# Mutating a minibinder against a betaproteobacterial histidine kinase

The target is a histidine kinase from Betaproteobacteria, or possibly one domain of it: MRVLYIDDDRINSLLFVEACRFAGGVETETAASGAEAMEVVQRWRPDLLVVDLHLPDTNGYALLPALRAQLQAPTLPAFLCTADETALVAGPAQEAGFDGCWSKPVDLQSILAELARRSGHSGLDRN

The starting design is a 64-residue minibinder: PLSDEAVERFLKAIKERVRREYGLRDPSDRRKLRRFVRQIAKGNPRASDLADEFMRVIEELSRQ

Computed backbone of the complex, before any changes:
Amino acid sequence: MRVLYIDDDRINSLLFVEACRFAGGVETETAASGAEAMEVVQRWRPDLLVVDLHLPDTNGYALLPALRAQLQAPTLPAFLCTADETALVAGPAQEAGFDGCWSKPVDLQSILAELARRSGHSGLDRN
Amino acid sequence: PLSDEAVERFLKAIKERVRREYGLRDPSDRRKLRRFVRQIAKGNPRASDLADEFMRVIEELSRQ
Repeated sequence: MRVLYIDDDRINSLLFVEACRFAGGVETETAASGAEAMEVVQRWRPDLLVVDLHLPDTNGYALLPALRAQLQAPTLPAFLCTADETALVAGPAQEAGFDGCWSKPVDLQSILAELARRSGHSGLDRN
Repeated sequence: PLSDEAVERFLKAIKERVRREYGLRDPSDRRKLRRFVRQIAKGNPRASDLADEFMRVIEELSRQ
């Protein structure tokens, strides 16, 4: 499974990448801006998007439809990450087409549960 | 849910990765990482000592 994580924050990106590495069977790429994300998807096709709401050159609400259009994948699974209260952004996120919201810093349990659900793997302690 | 051993392995992996990253001089990066470490150690008493050790590493790296 390929996950593209889009966040200009190094700590959030580091934590997400390590969570995916810990889960196993997850290949990750990161992008620190909307422009970088658009570049990545030209050469690398993700199965899941995780998009920060506030990016240096755009916002997550605008970026998601652009990424889906570039990938020709209008229903590509996507989650919004935000430092804002998730209850306040849930409506706009759903309207933009996100499948859910995650708070920052990364909630390891929620991430690993969602990755397991989409990959069909039942456990995170498999070695 | 993660086992206590899995939480400990993950915290150790993050700590080693953080030691290779010298960007912890930014107070907001330190704040985010401390928050994450305390959240994952919450409800896991064995990880509490490792989390405290991790907090000391963050403090040491902030002074370099």

The target site combines nonpolar helix residues (I11, L14, L15, A19, F22, L108, L112) with a loop carrying P105 and V106. Its charged and polar groups come from D9, R10, N12, E18 and Q109. All structures here are modeled, so every effect on binding is a prediction rather than a measurement.

## Trial 1: D29Y

What happens when tyrosine replaces this aspartate in the binder's second helix?

Prediction: D29Y is computed to be strongly unfavorable. D29 forms a salt bridge with target R10 and rests against I11, though it also lies near the like-charged target D9. With tyrosine, the binder cannot be placed reliably. Losing the salt bridge may cost more than relieving the repulsion gains.

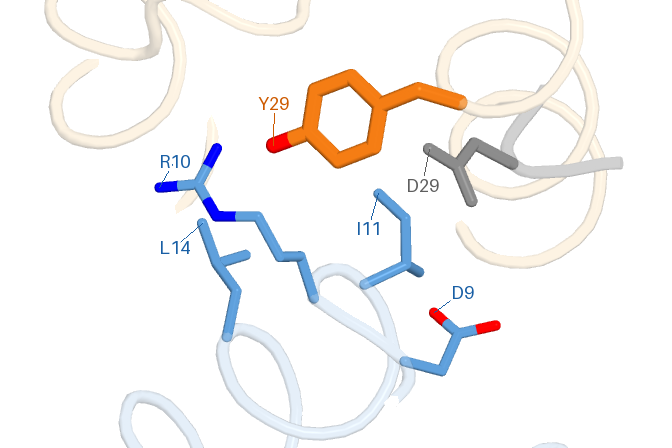
D29Y, with the old side chain gray, the new one orange, and target D9, R10, I11 and L14 blue. In every panel, a dashed line is a polar contact in that particular model; the text counts only contacts that most of the models share.

## Trial 2: R17L and E21F

How does the starting design fare with nonpolar residues at these positions in helix 1 and the following loop?

Prediction: The pair is expected to hurt badly. Both original residues lie against target L14, and binder R17 forms a salt bridge with target E18. The mutant has no dependable binding geometry. The lost charge pair is a plausible cause, but neither mutation is tested alone.

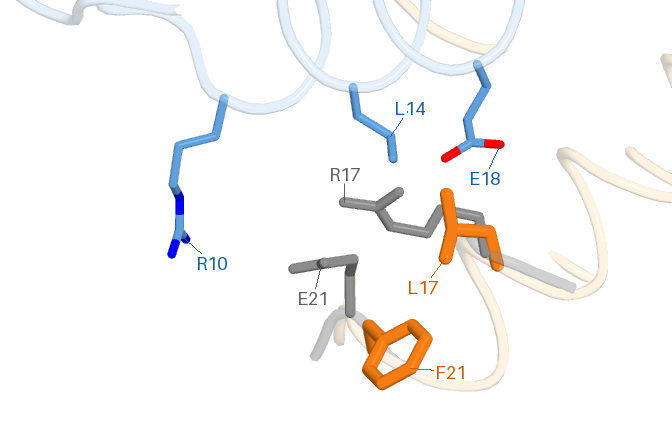
R17L and E21F with target R10, L14 and E18.

## Trial 3: R9Q

Does it matter if this helix 1 arginine becomes glutamine?

Prediction: R9Q is predicted to be neutral and is not kept. Either side chain leans on target F22, which suggests that this contact needs no positive charge.

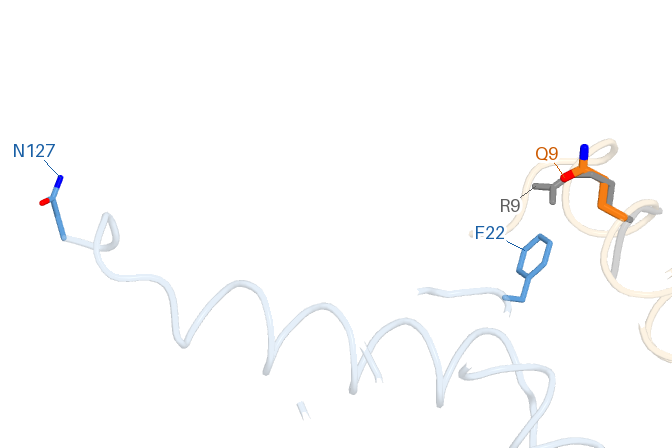
R9Q with target F22 and N127.

## Trial 4: P1S

What does serine do at the binder's N-terminus?

Prediction: P1S is predicted to be beneficial and is carried forward. Proline and serine both only graze target Q109, so the contacts do not explain the gain.

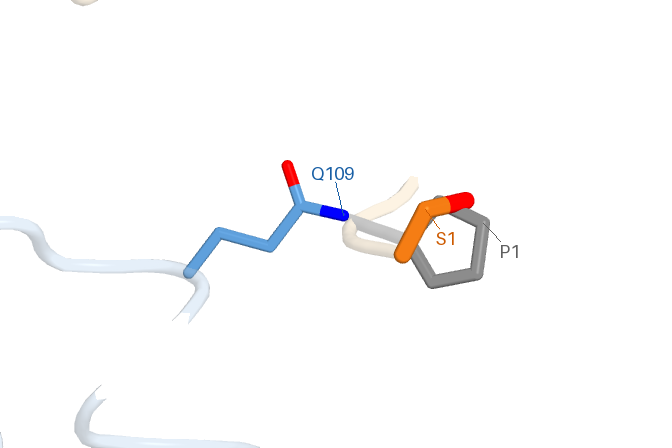
P1S with target Q109.

## Trial 5: F10I and I14M

What follows from reshaping two hydrophobic side chains in helix 1?

Prediction: Together they are predicted to diminish binding sharply relative to the best design so far. Binder F10 spans target E18, A19, F22 and L108, whereas isoleucine reaches only F22 and L108. Methionine at binder position 14 trades target L14 for A19. Target L108 also loses binder L2 and gains F36. The missing aromatic ring may leave the surface less well filled, although the two effects cannot be separated.

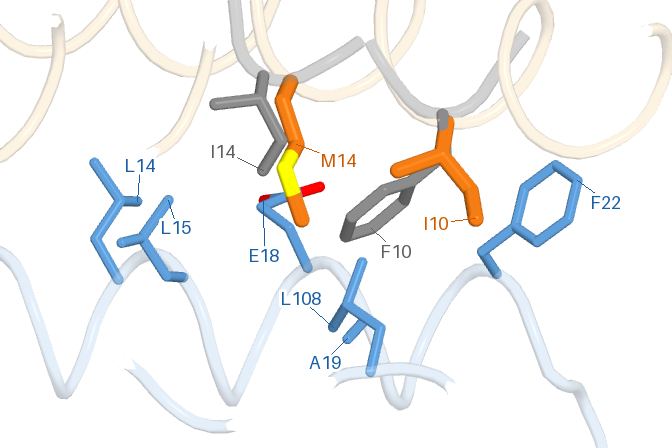
F10I and I14M with target L14, L15, E18, A19, F22 and L108.

## Trial 6: R35I

How does isoleucine compare with arginine at this helix 2 position?

Prediction: R35I is computed to be unfavorable. R35 has no persistent target partner, while isoleucine meets target P105. That contact does not account for the decline, and it shows that added hydrophobic contact need not improve a design.

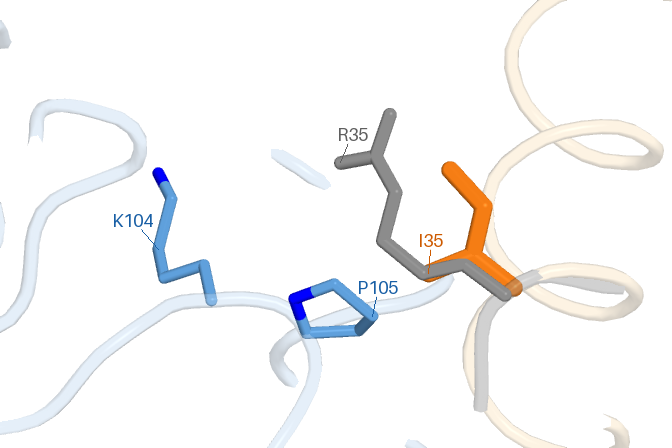
R35I with target K104 and P105.

## Trial 7: Y22R

What if the tyrosine in the binder's connecting loop becomes arginine?

Prediction: Y22R is expected to hurt. The tyrosine lies against target R10, but arginine finds no lasting contact, perhaps because the positive charges repel. Elsewhere, binder L24 gains target I11, and binder I14 loses target L15.

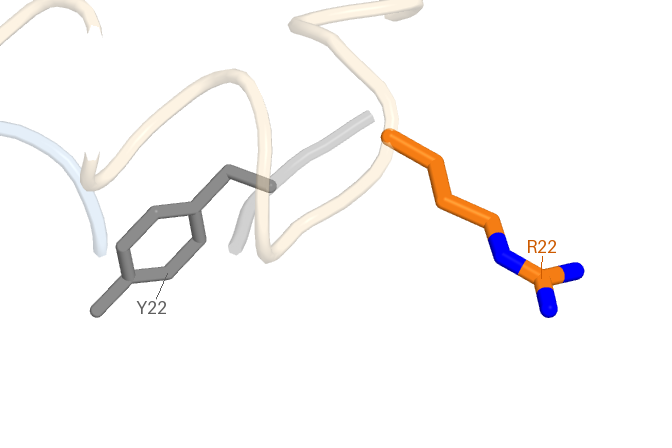
Y22R, with the old binder laid onto the new pose and no target residue near enough to draw.

## Trial 8: I14V

What is the effect of trimming one carbon from this helix 1 side chain?

Prediction: I14V is predicted to boost binding and joins P1S in the best design so far. Valine keeps isoleucine's contacts with target L15 and E18 but gives up target L14. A smaller residue may let the helix settle more comfortably, though the contacts alone do not show why.

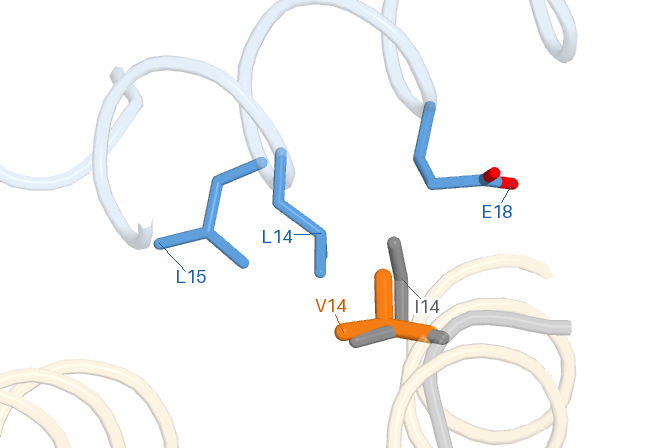
I14V with target L14, L15 and E18.

## Trial 9: L2P and F36I

How do proline near the N-terminus and isoleucine in helix 2 fare together?

Prediction: The combination is predicted to be highly deleterious. Binder L2 covers target L108, Q109 and L112, and proline holds none of them. Binder F36 contacts target L15, P105 and V106, while isoleucine misses V106. Binder G23 gains a backbone hydrogen bond to target R10, but lost packing at either or both positions probably outweighs it.

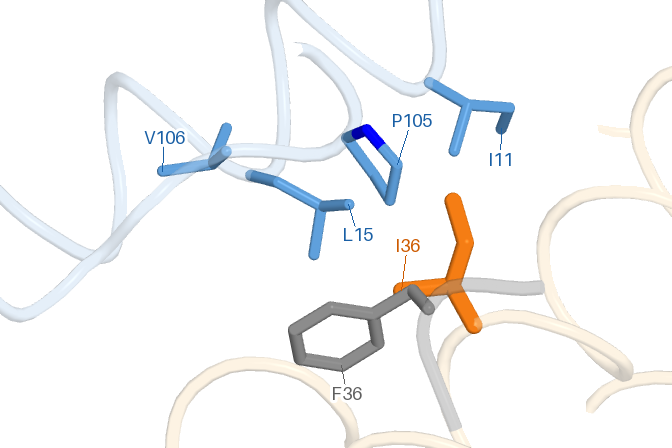
F36I with target I11, L15, P105 and V106.

## Trial 10: F10Y

What does adding a hydroxyl to this helix 1 ring do?

Prediction: F10Y is predicted to be neutral and is not adopted. Tyrosine retains target E18, A19, F22 and L108 and hydrogen-bonds to the backbone of target L15. Binder V18 gains target L14, but binder positions 10 and 36 both lose target V106. The gains and losses may cancel.

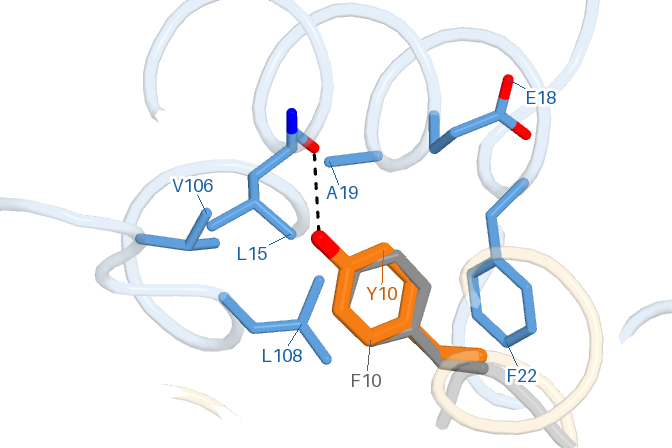
F10Y with target L15, E18, A19, F22, V106 and L108.

## Trial 11: L33V

What happens when this helix 2 leucine is shortened to valine?

Prediction: L33V is computed to be very unfavorable. Leucine sits against target I11, which valine scarcely reaches. Contacts shift elsewhere too: despite some gains, binder V14 loses target L15 and binder F36 loses target V106. Leucine's reach and greater helix preference may help seat the binder.

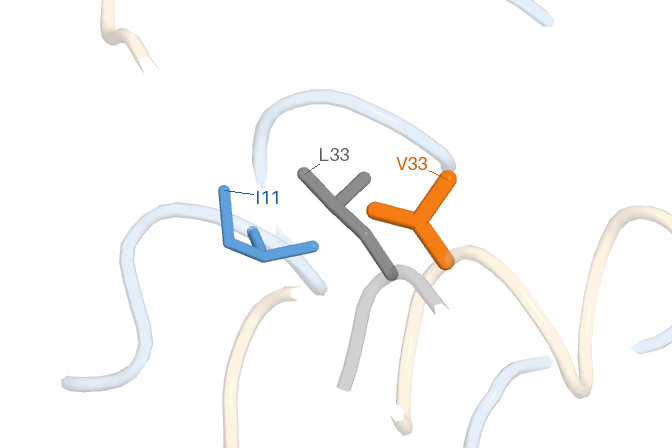
L33V with target I11.

## Trial 12: G23Q

Does giving this loop glycine a side chain change anything?

Prediction: G23Q is expected to make little difference, and glycine stays. Both residues merely brush target R10, and a new contact between binder Y22 and target L14 brings no evident advantage.

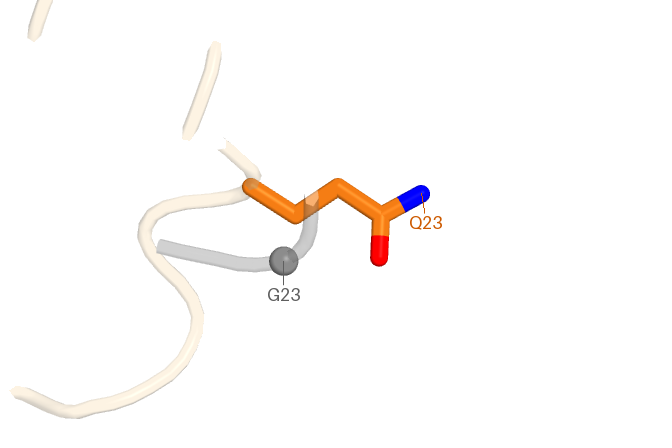
G23Q, with no target residue close enough to draw.

## Trial 13: R17K

How does lysine compare with arginine here in helix 1?

Prediction: R17K is predicted to diminish binding. Lysine preserves the salt bridge with target E18, but loses target L14 and comes near the positive target R21. Binder V14 also loses target L15. Arginine's shape therefore seems to matter along with its charge.

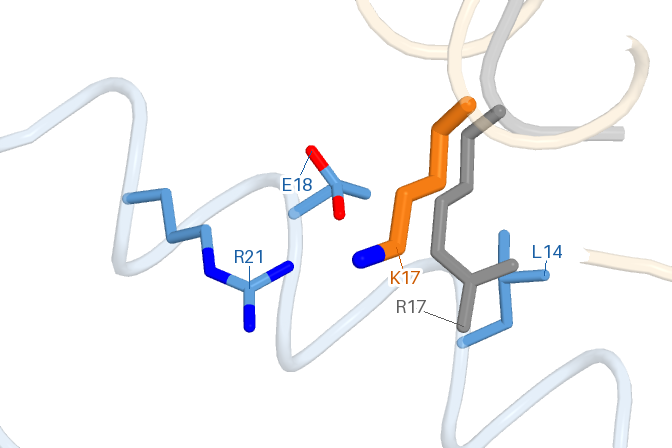
R17K with target L14, E18 and R21.

## Trial 14: L33H

What does histidine do at position 33 of helix 2?

Prediction: L33H is expected to hurt severely. Leucine contacts target I11, whereas the histidine variant yields no trustworthy arrangement of the complex. A flat, polar ring is probably a poor partner for that aliphatic surface.

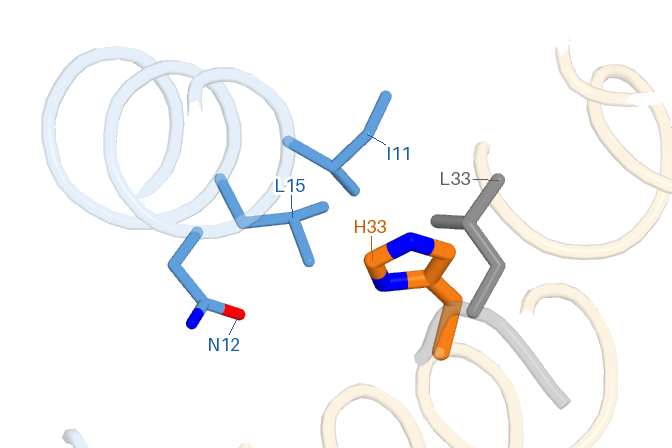
L33H with target I11, N12 and L15.

## Trial 15: L33R

How does a long, positively charged side chain fare at the same position?

Prediction: L33R is predicted to be strongly deleterious. The binder's placement becomes uncertain, so no contact can be said to replace leucine's with target I11. Taken with valine and histidine, this suggests a need for both leucine's shape and its nonpolar character.

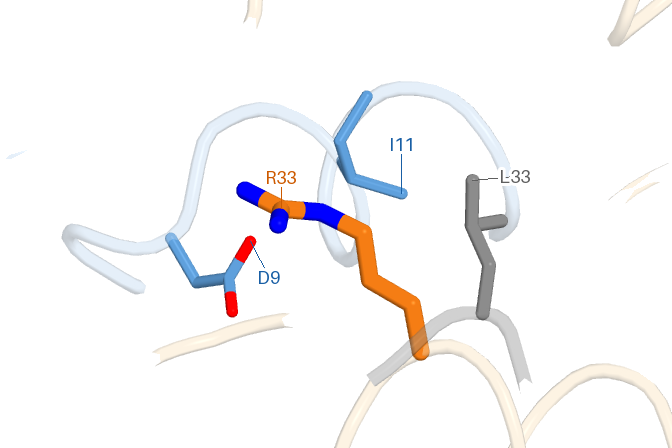
L33R with target D9 and I11.

## Trial 16: D29E and F36Y

What comes of lengthening an acidic side chain and adding a ring hydroxyl in helix 2?

Prediction: The pair is computed to be favorable, and both mutations are kept. E29 retains the salt bridge with target R10 and the contact with I11, without aspartate's closeness to target D9. Y36 keeps target L15, P105 and V106 and adds a hydrogen bond to the V106 backbone.

Binder G23 gains a backbone hydrogen bond to target R10, and binder K32 shifts its packing from target D9 to P105. Target L15 gains binder L33 and loses V14. Reduced repulsion and new hydrogen bonding could both contribute, but neither mutation can be credited alone.

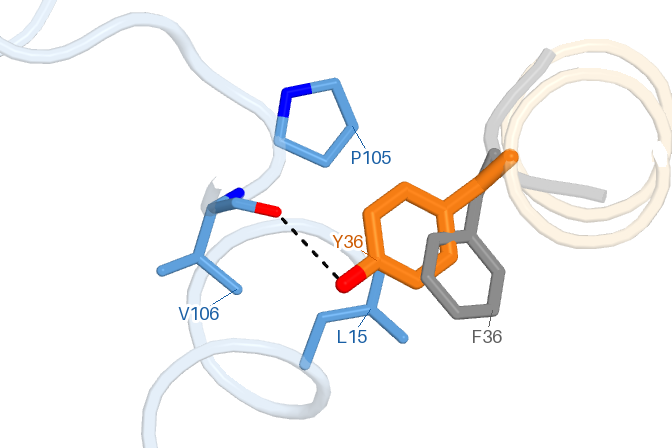
F36Y with target L15, P105 and V106.

## What this target wants from a binder

The best design overall carries P1S, I14V, D29E and F36Y. It is predicted to be far better than the start, with a confidently modeled interface.

Final sequence: SLSDEAVERFLKAVKERVRREYGLRDPSERRKLRRYVRQIAKGNPRASDLADEFMRVIEELSRQ

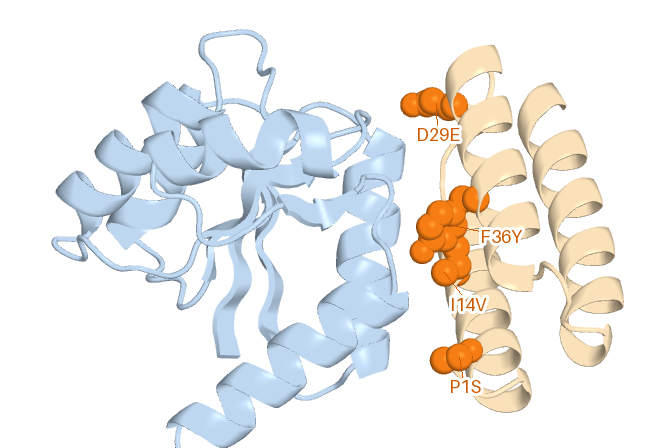
The final complex, with the target pale blue, the binder pale orange and side chains that differ from the start as orange spheres.

The predictions favor a nonpolar center built on an aromatic ring at binder position 10, against target A19, F22 and L108, and leucine at 33, near target I11 and L15. Tyrosine at binder position 36 covers target L15, P105 and V106, and binder L2 reaches target L108, although these two positions are tested only in paired mutations. Valine is preferred to isoleucine at binder position 14 and serine to proline at 1, though neither is a main contact in the final interface.

Around that center, the predictions favor complementary charges: binder R17 with target E18, binder E21 and E29 with target R10, and binder K32 with target D9. Binder positions 9 and 23 tolerate glutamine.

In the binder, they disfavor replacing salt-bridging residues with hydrophobic ones, making position 33 shorter or polar, and introducing R17K, Y22R or R35I. Even conservative changes need checking, since a small difference in side-chain shape can move the predicted binding either way.